Q: The target is a BolA family transcriptional regulator from Pseudomonadota, with this sequence: MSAERKQLLEERLQPLQPSHLDIVDESHLHAGHAGSKSGASHFRLYIWTPQFAGLTTLARHRLVYDRVQDLMPYPIHALSIVAKEHL

The starting binder is a nanobody, numbered sequentially along its chain: EVQLVESGGGLVQPGGSLTLSCAASGFTFTTLHMAWYRQAPGKKRELVAGIKDDGTIKYMDSVKGRFTISRDNAKNSVYLQMNSLRAEDTAVYYCARLIFDEPKPMISFHWGQGTLVTVSS

Where is the site?

A: It spans the target's helical residues T57, L58, H61, R62, Y65, D66 and Q69, loop residues M72, P73, Y74 and H77, and a strand from A78 to V82. All structures and binding changes here are computed, not measured. The starting binder has no reliable pose, and each step modifies the incumbent, the best design so far.

Q: Does F29V+M106L reduce the binder's hold on the target?

A: No, the predicted hold becomes firmer, making this the incumbent. A pose emerges in which L106, in CDR3, lies against target L79 and S80, while V29, in CDR1, makes no lasting contact. Leucine may suit that strand surface, but neither replacement can be credited alone.

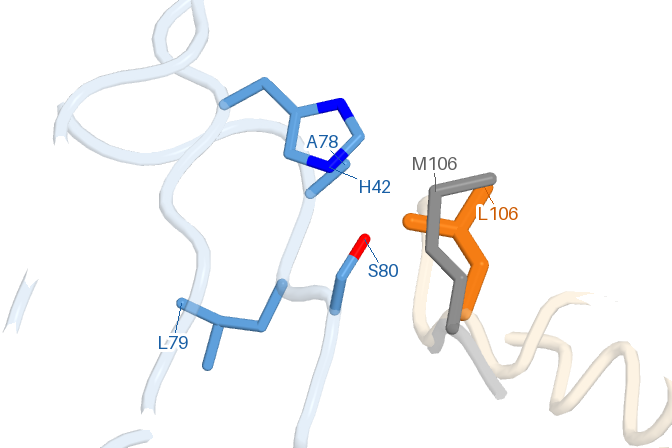
M106L is shown with the old side chain gray, the new one orange, and target H42, A78, L79 and S80 blue. Dashes in these pictures mark polar contacts in a single prediction; the text goes by what most predictions agree on, which may be fewer bonds.

Q: Would P105L strengthen the grip?

A: Yes, predicted binding strengthens greatly, and the replacement is kept. Proline in this CDR3 position rests against target H61. Leucine does too, adding backbone hydrogen bonds to target H61 and I81, while binder I107 gains contact with target Y65 and L79. Proline lacks a backbone NH and restricts the chain, so removing it plausibly helps CDR3 pair with the target's strand.

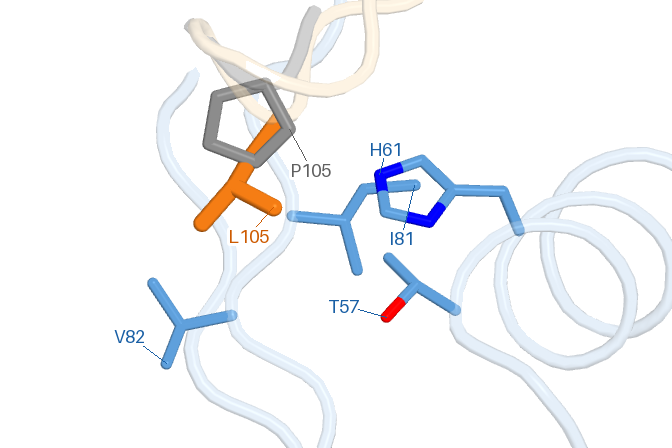
P105L is shown with target T57, H61, I81 and V82.

Q: Does L106F+S108L reduce affinity?

A: Yes, predicted affinity falls sharply, so the incumbent stays. Binder L106 and S108 originally sit against target S80 and A78, respectively, but the variant cannot be placed reliably. Larger side chains may crowd the strand, though either replacement could be responsible.

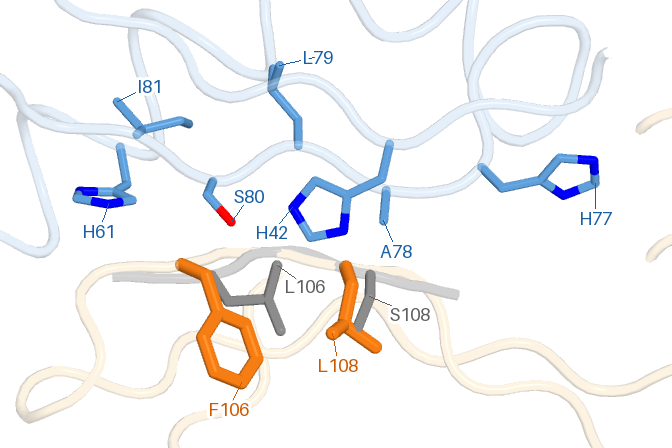
L106F+S108L is shown with target H42, H61 and H77 through I81.

Q: Is binding gained or reduced with F100L?

A: Greatly reduced in the prediction, so F100 stays. This CDR3 ring covers target T57, L58 and H61, whereas leucine misses T57. Binder T30 also loses target L58, and binder L105 loses its packing and hydrogen bond with target H61. The broad ring seems to support neighbouring contacts along the helix.

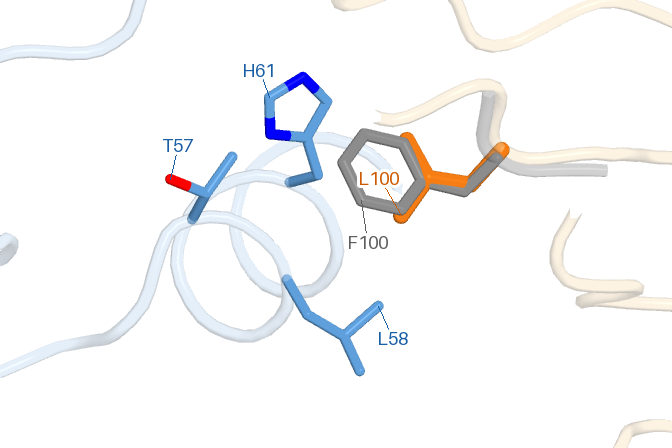
F100L is shown with target T57, L58 and H61.

Q: Is the effect of L105G on affinity positive, negative, or null?

A: Negative, as modelled, and leucine remains. Glycine preserves the backbone hydrogen bonds to target H61 and I81 but gives up packing against H61, and binder I107 no longer packs against target L79. Backbone bonding is apparently only part of leucine's contribution, and glycine's flexibility may also cost something.

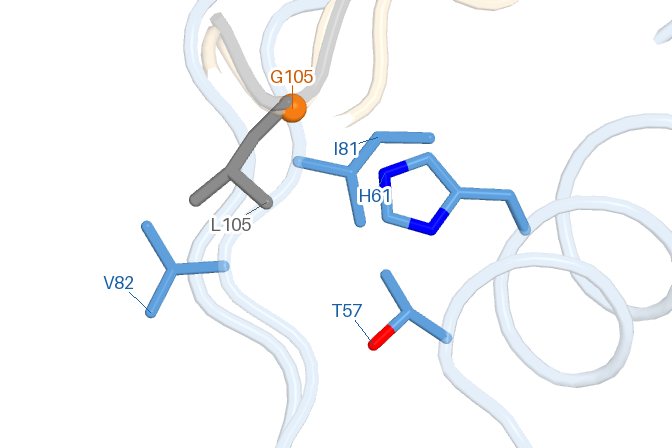
L105G is shown with target T57, H61, I81 and V82.

Q: Does F109L loosen the binder's hold?

A: Yes, the predicted hold is reduced, and the replacement is dropped. F109, in CDR3, lies against target M72 and P73 and bonds backbone to backbone with target H77. With leucine the pose changes, and the residue instead meets target H61 and Y65 and pairs with L79. The ring may help keep CDR3 aligned along the strand.

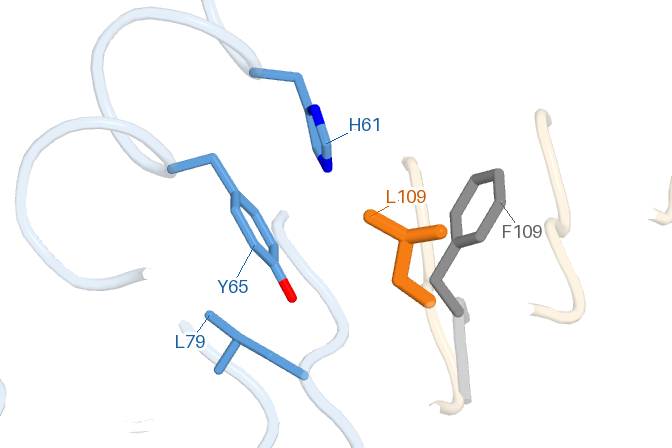
F109L is shown with target H61, Y65 and L79, the old binder overlaid on the new pose.

Q: Would L105V+I107Q strengthen the grip?

A: No, the modelled grip is far weaker, leaving the incumbent in place. Binder L105 engages target H61 and I81, while binder I107 nestles among target H61, Y65, M72, L79 and I81 and pairs with L79's backbone. The variant has no dependable pose. Polar glutamine probably suits that largely hydrophobic patch poorly, but its effect cannot be separated from valine's.

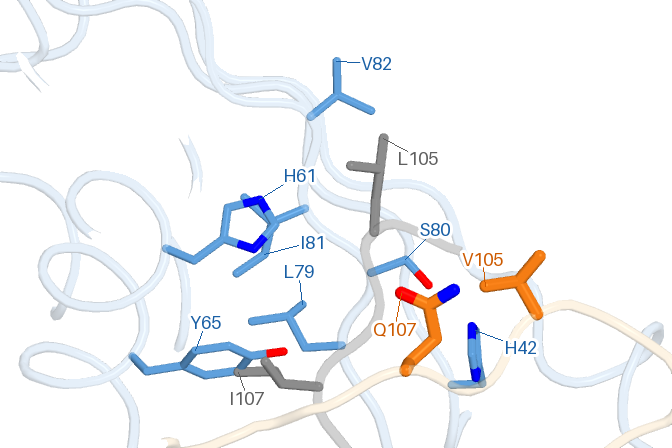
L105V+I107Q is shown with target H42, H61, Y65 and L79 through V82.

Q: Does L106Y reduce affinity?

A: No, predicted affinity seems steady, and the incumbent keeps leucine. Both side chains lean on target S80, although with tyrosine the backbone hydrogen bond from binder L105 to target H61 disappears. A ring appears to fit here, so size at 106 alone is an unlikely explanation for the L106F+S108L result.

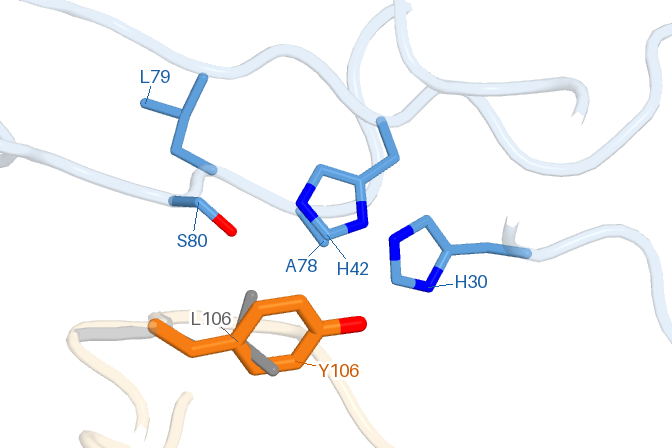
L106Y is shown with target H30, H42, A78, L79 and S80.

Q: Is binding gained or reduced with T28N+L105G?

A: Predicted binding is greatly reduced, and neither replacement is kept. T28, in CDR1, has no persistent target contact, while binder L105 engages target H61 and I81. With both replaced, no clear pose remains. Glycine alone costs less, suggesting that asparagine adds to the damage, though the contacts do not show how.

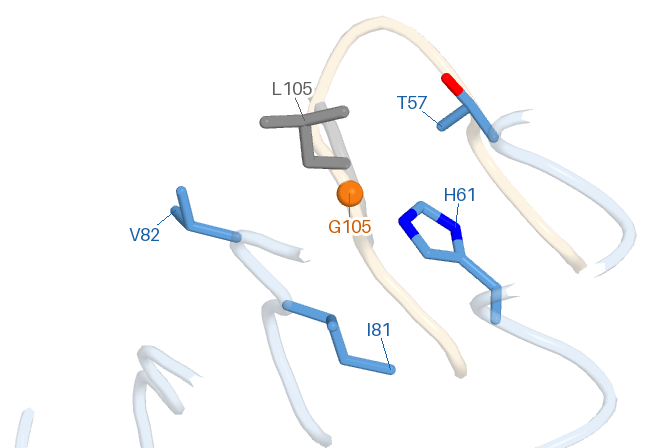
L105G is shown with target T57, H61, I81 and V82.

Q: Is the effect of T30I positive, negative, or null?

A: Roughly null for computed affinity, so T30 stays. Threonine and isoleucine at this CDR1 position both touch target L58. Both branch close to the backbone, and that shared shape may matter more than polarity.

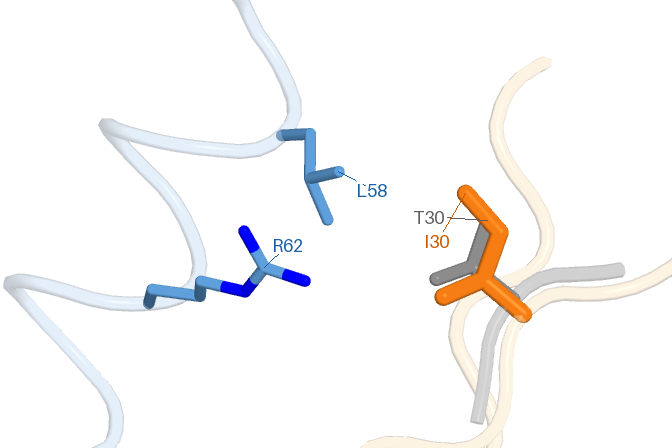
T30I is shown with target L58 and R62.

Q: Does L98N reduce how well the binder holds on?

A: Yes, the predicted hold is much reduced, and the incumbent stands. L98, in CDR3, rests on target Y65. Asparagine makes no stable contact, and the binder adopts another pose. A polar amide is probably a poor substitute for leucine's hydrocarbon surface against that aromatic ring.

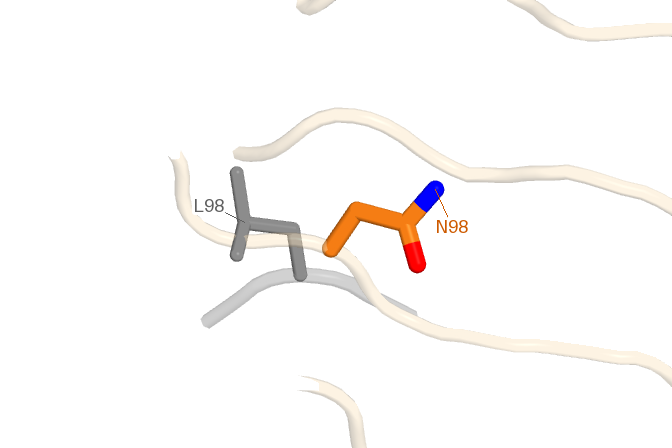
L98N is shown with the old binder overlaid on the new pose and no target residue near enough to draw.

Q: Would H33L strengthen the grip?

A: Yes, it strengthens predicted binding and joins the incumbent. Histidine and leucine at this CDR1 position both merely graze target Y65, but binder F109 gains a further backbone hydrogen bond to target H77. The benefit may be indirect, since the local contact does not explain it.

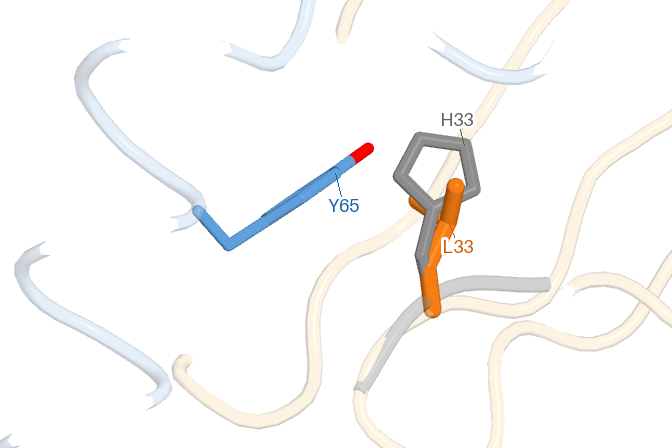
H33L is shown with target Y65.

Q: With L33 in place, does F100L reduce affinity?

A: Yes, computed affinity again drops steeply, so phenylalanine is retained. Leucine keeps target L58 and H61 but loses T57. Binder L105 loses its packing and hydrogen bond with target H61, and binder I107 loses target Y65. The preference for the ring holds in both backgrounds.

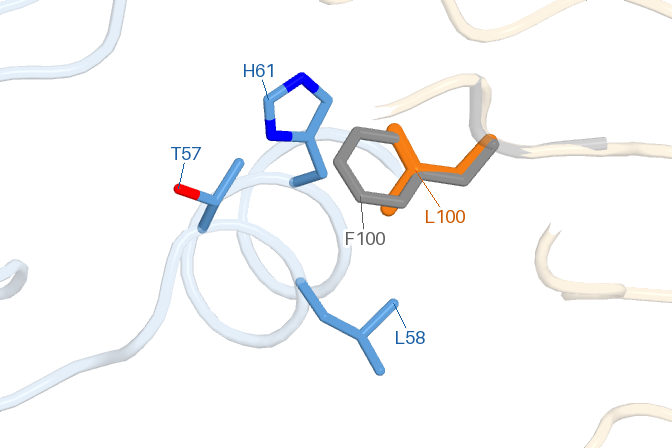
F100L is shown with target T57, L58 and H61.

Q: Is binding gained or reduced with L32I?

A: Heavily reduced, as predicted, and L32 stays. This CDR1 leucine only brushes target L58 and R62, yet isoleucine leaves the binder without a convincing pose. Such light contacts do not account for the loss. Branching nearer the backbone might disturb the loop's shape.

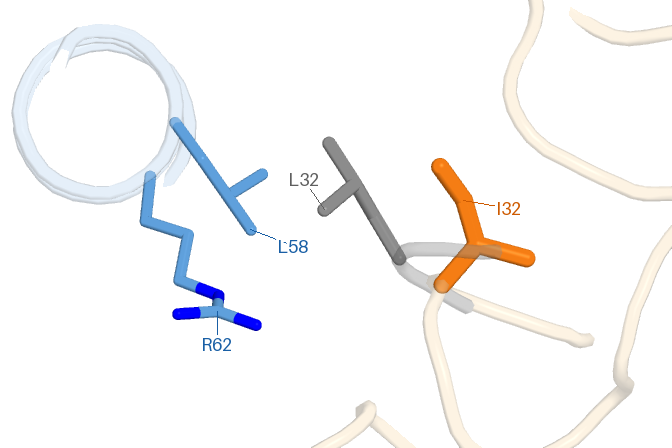
L32I is shown with target L58 and R62, the variant overlaid on the earlier design's pose.

Q: Is the effect of F100Y on affinity positive, negative, or null?

A: Strongly negative in the prediction, so the incumbent is unchanged. Tyrosine keeps target L58 and H61 but loses T57. Binder T30 parts from target L58, and binder L105 loses its packing and hydrogen bond with target H61. Since leucine fares similarly, the fit seems to depend on phenylalanine's particular shape, with even an added hydroxyl poorly tolerated.

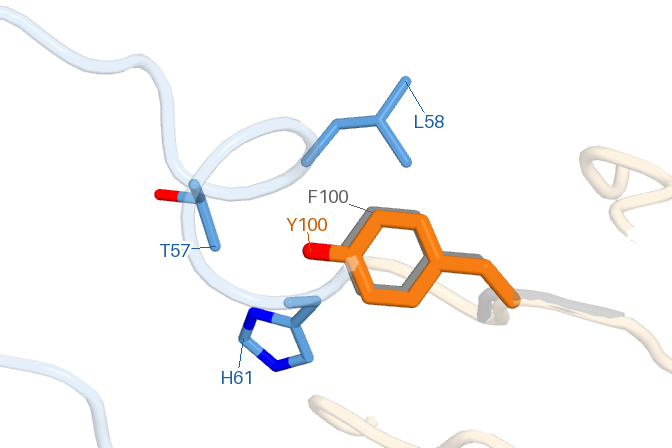
F100Y is shown with target T57, L58 and H61.

Q: Does L105G reduce the hold of this incumbent?

A: Yes, the modelled hold weakens, and leucine stays. The backbone hydrogen bonds to target H61 and I81 survive, but packing against H61 goes, and binder L106 loses target S80. Again, the side chain seems to steady its neighbours.

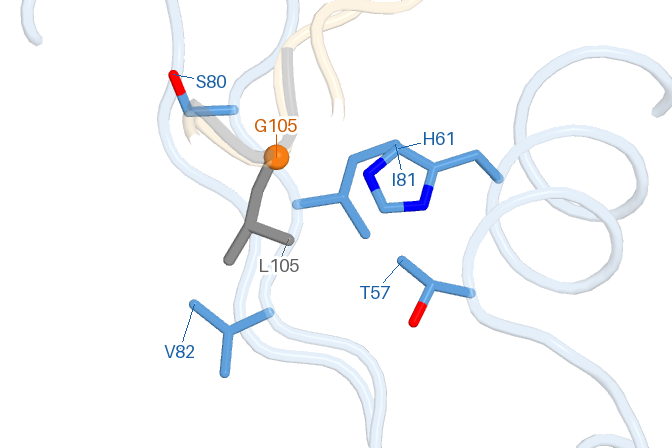
L105G is shown with target T57, H61, S80, I81 and V82.

Q: Which design is best overall?

A: The one carrying F29V+H33L+P105L+M106L, which is predicted to bind far better than the start, with moderate confidence in its interface. Its sequence is: EVQLVESGGGLVQPGGSLTLSCAASGFTVTTLLMAWYRQAPGKKRELVAGIKDDGTIKYMDSVKGRFTISRDNAKNSVYLQMNSLRAEDTAVYYCARLIFDEPKLLISFHWGQGTLVTVSS

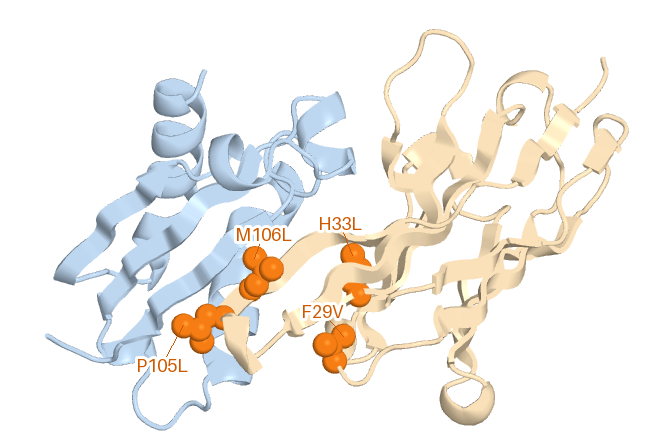
The whole final complex is shown with the target pale blue, the binder pale orange, and side chains that differ from the start as orange spheres.

Q: What does this target want from a binder?

A: The predictions favor a CDR3 whose backbone at 105, 107 and 109 pairs with target I81, L79 and H77. Hydrophobic side chains complete the fit: binder L105 on target H61, I107 between the target's helix and strand, F109 on target M72 and P73, F100 across target T57, L58 and H61, and L98 on target Y65. In CDR1, leucine is favored at 32 and 33 despite little direct contact.

Around this core, binder K52 and D53 form salt bridges with target D66 and R62, respectively, and framework Y37 and W111 meet target P73, though no step tests these positions. Binder positions 30 and 106 tolerate some change. The predictions argue against proline or glycine at 105, leucine or tyrosine at 100, leucine at 109, asparagine at 98 and isoleucine at 32. Less certainly, because they occur only in paired replacements, they also discourage a polar residue at 107 and extra bulk at 108.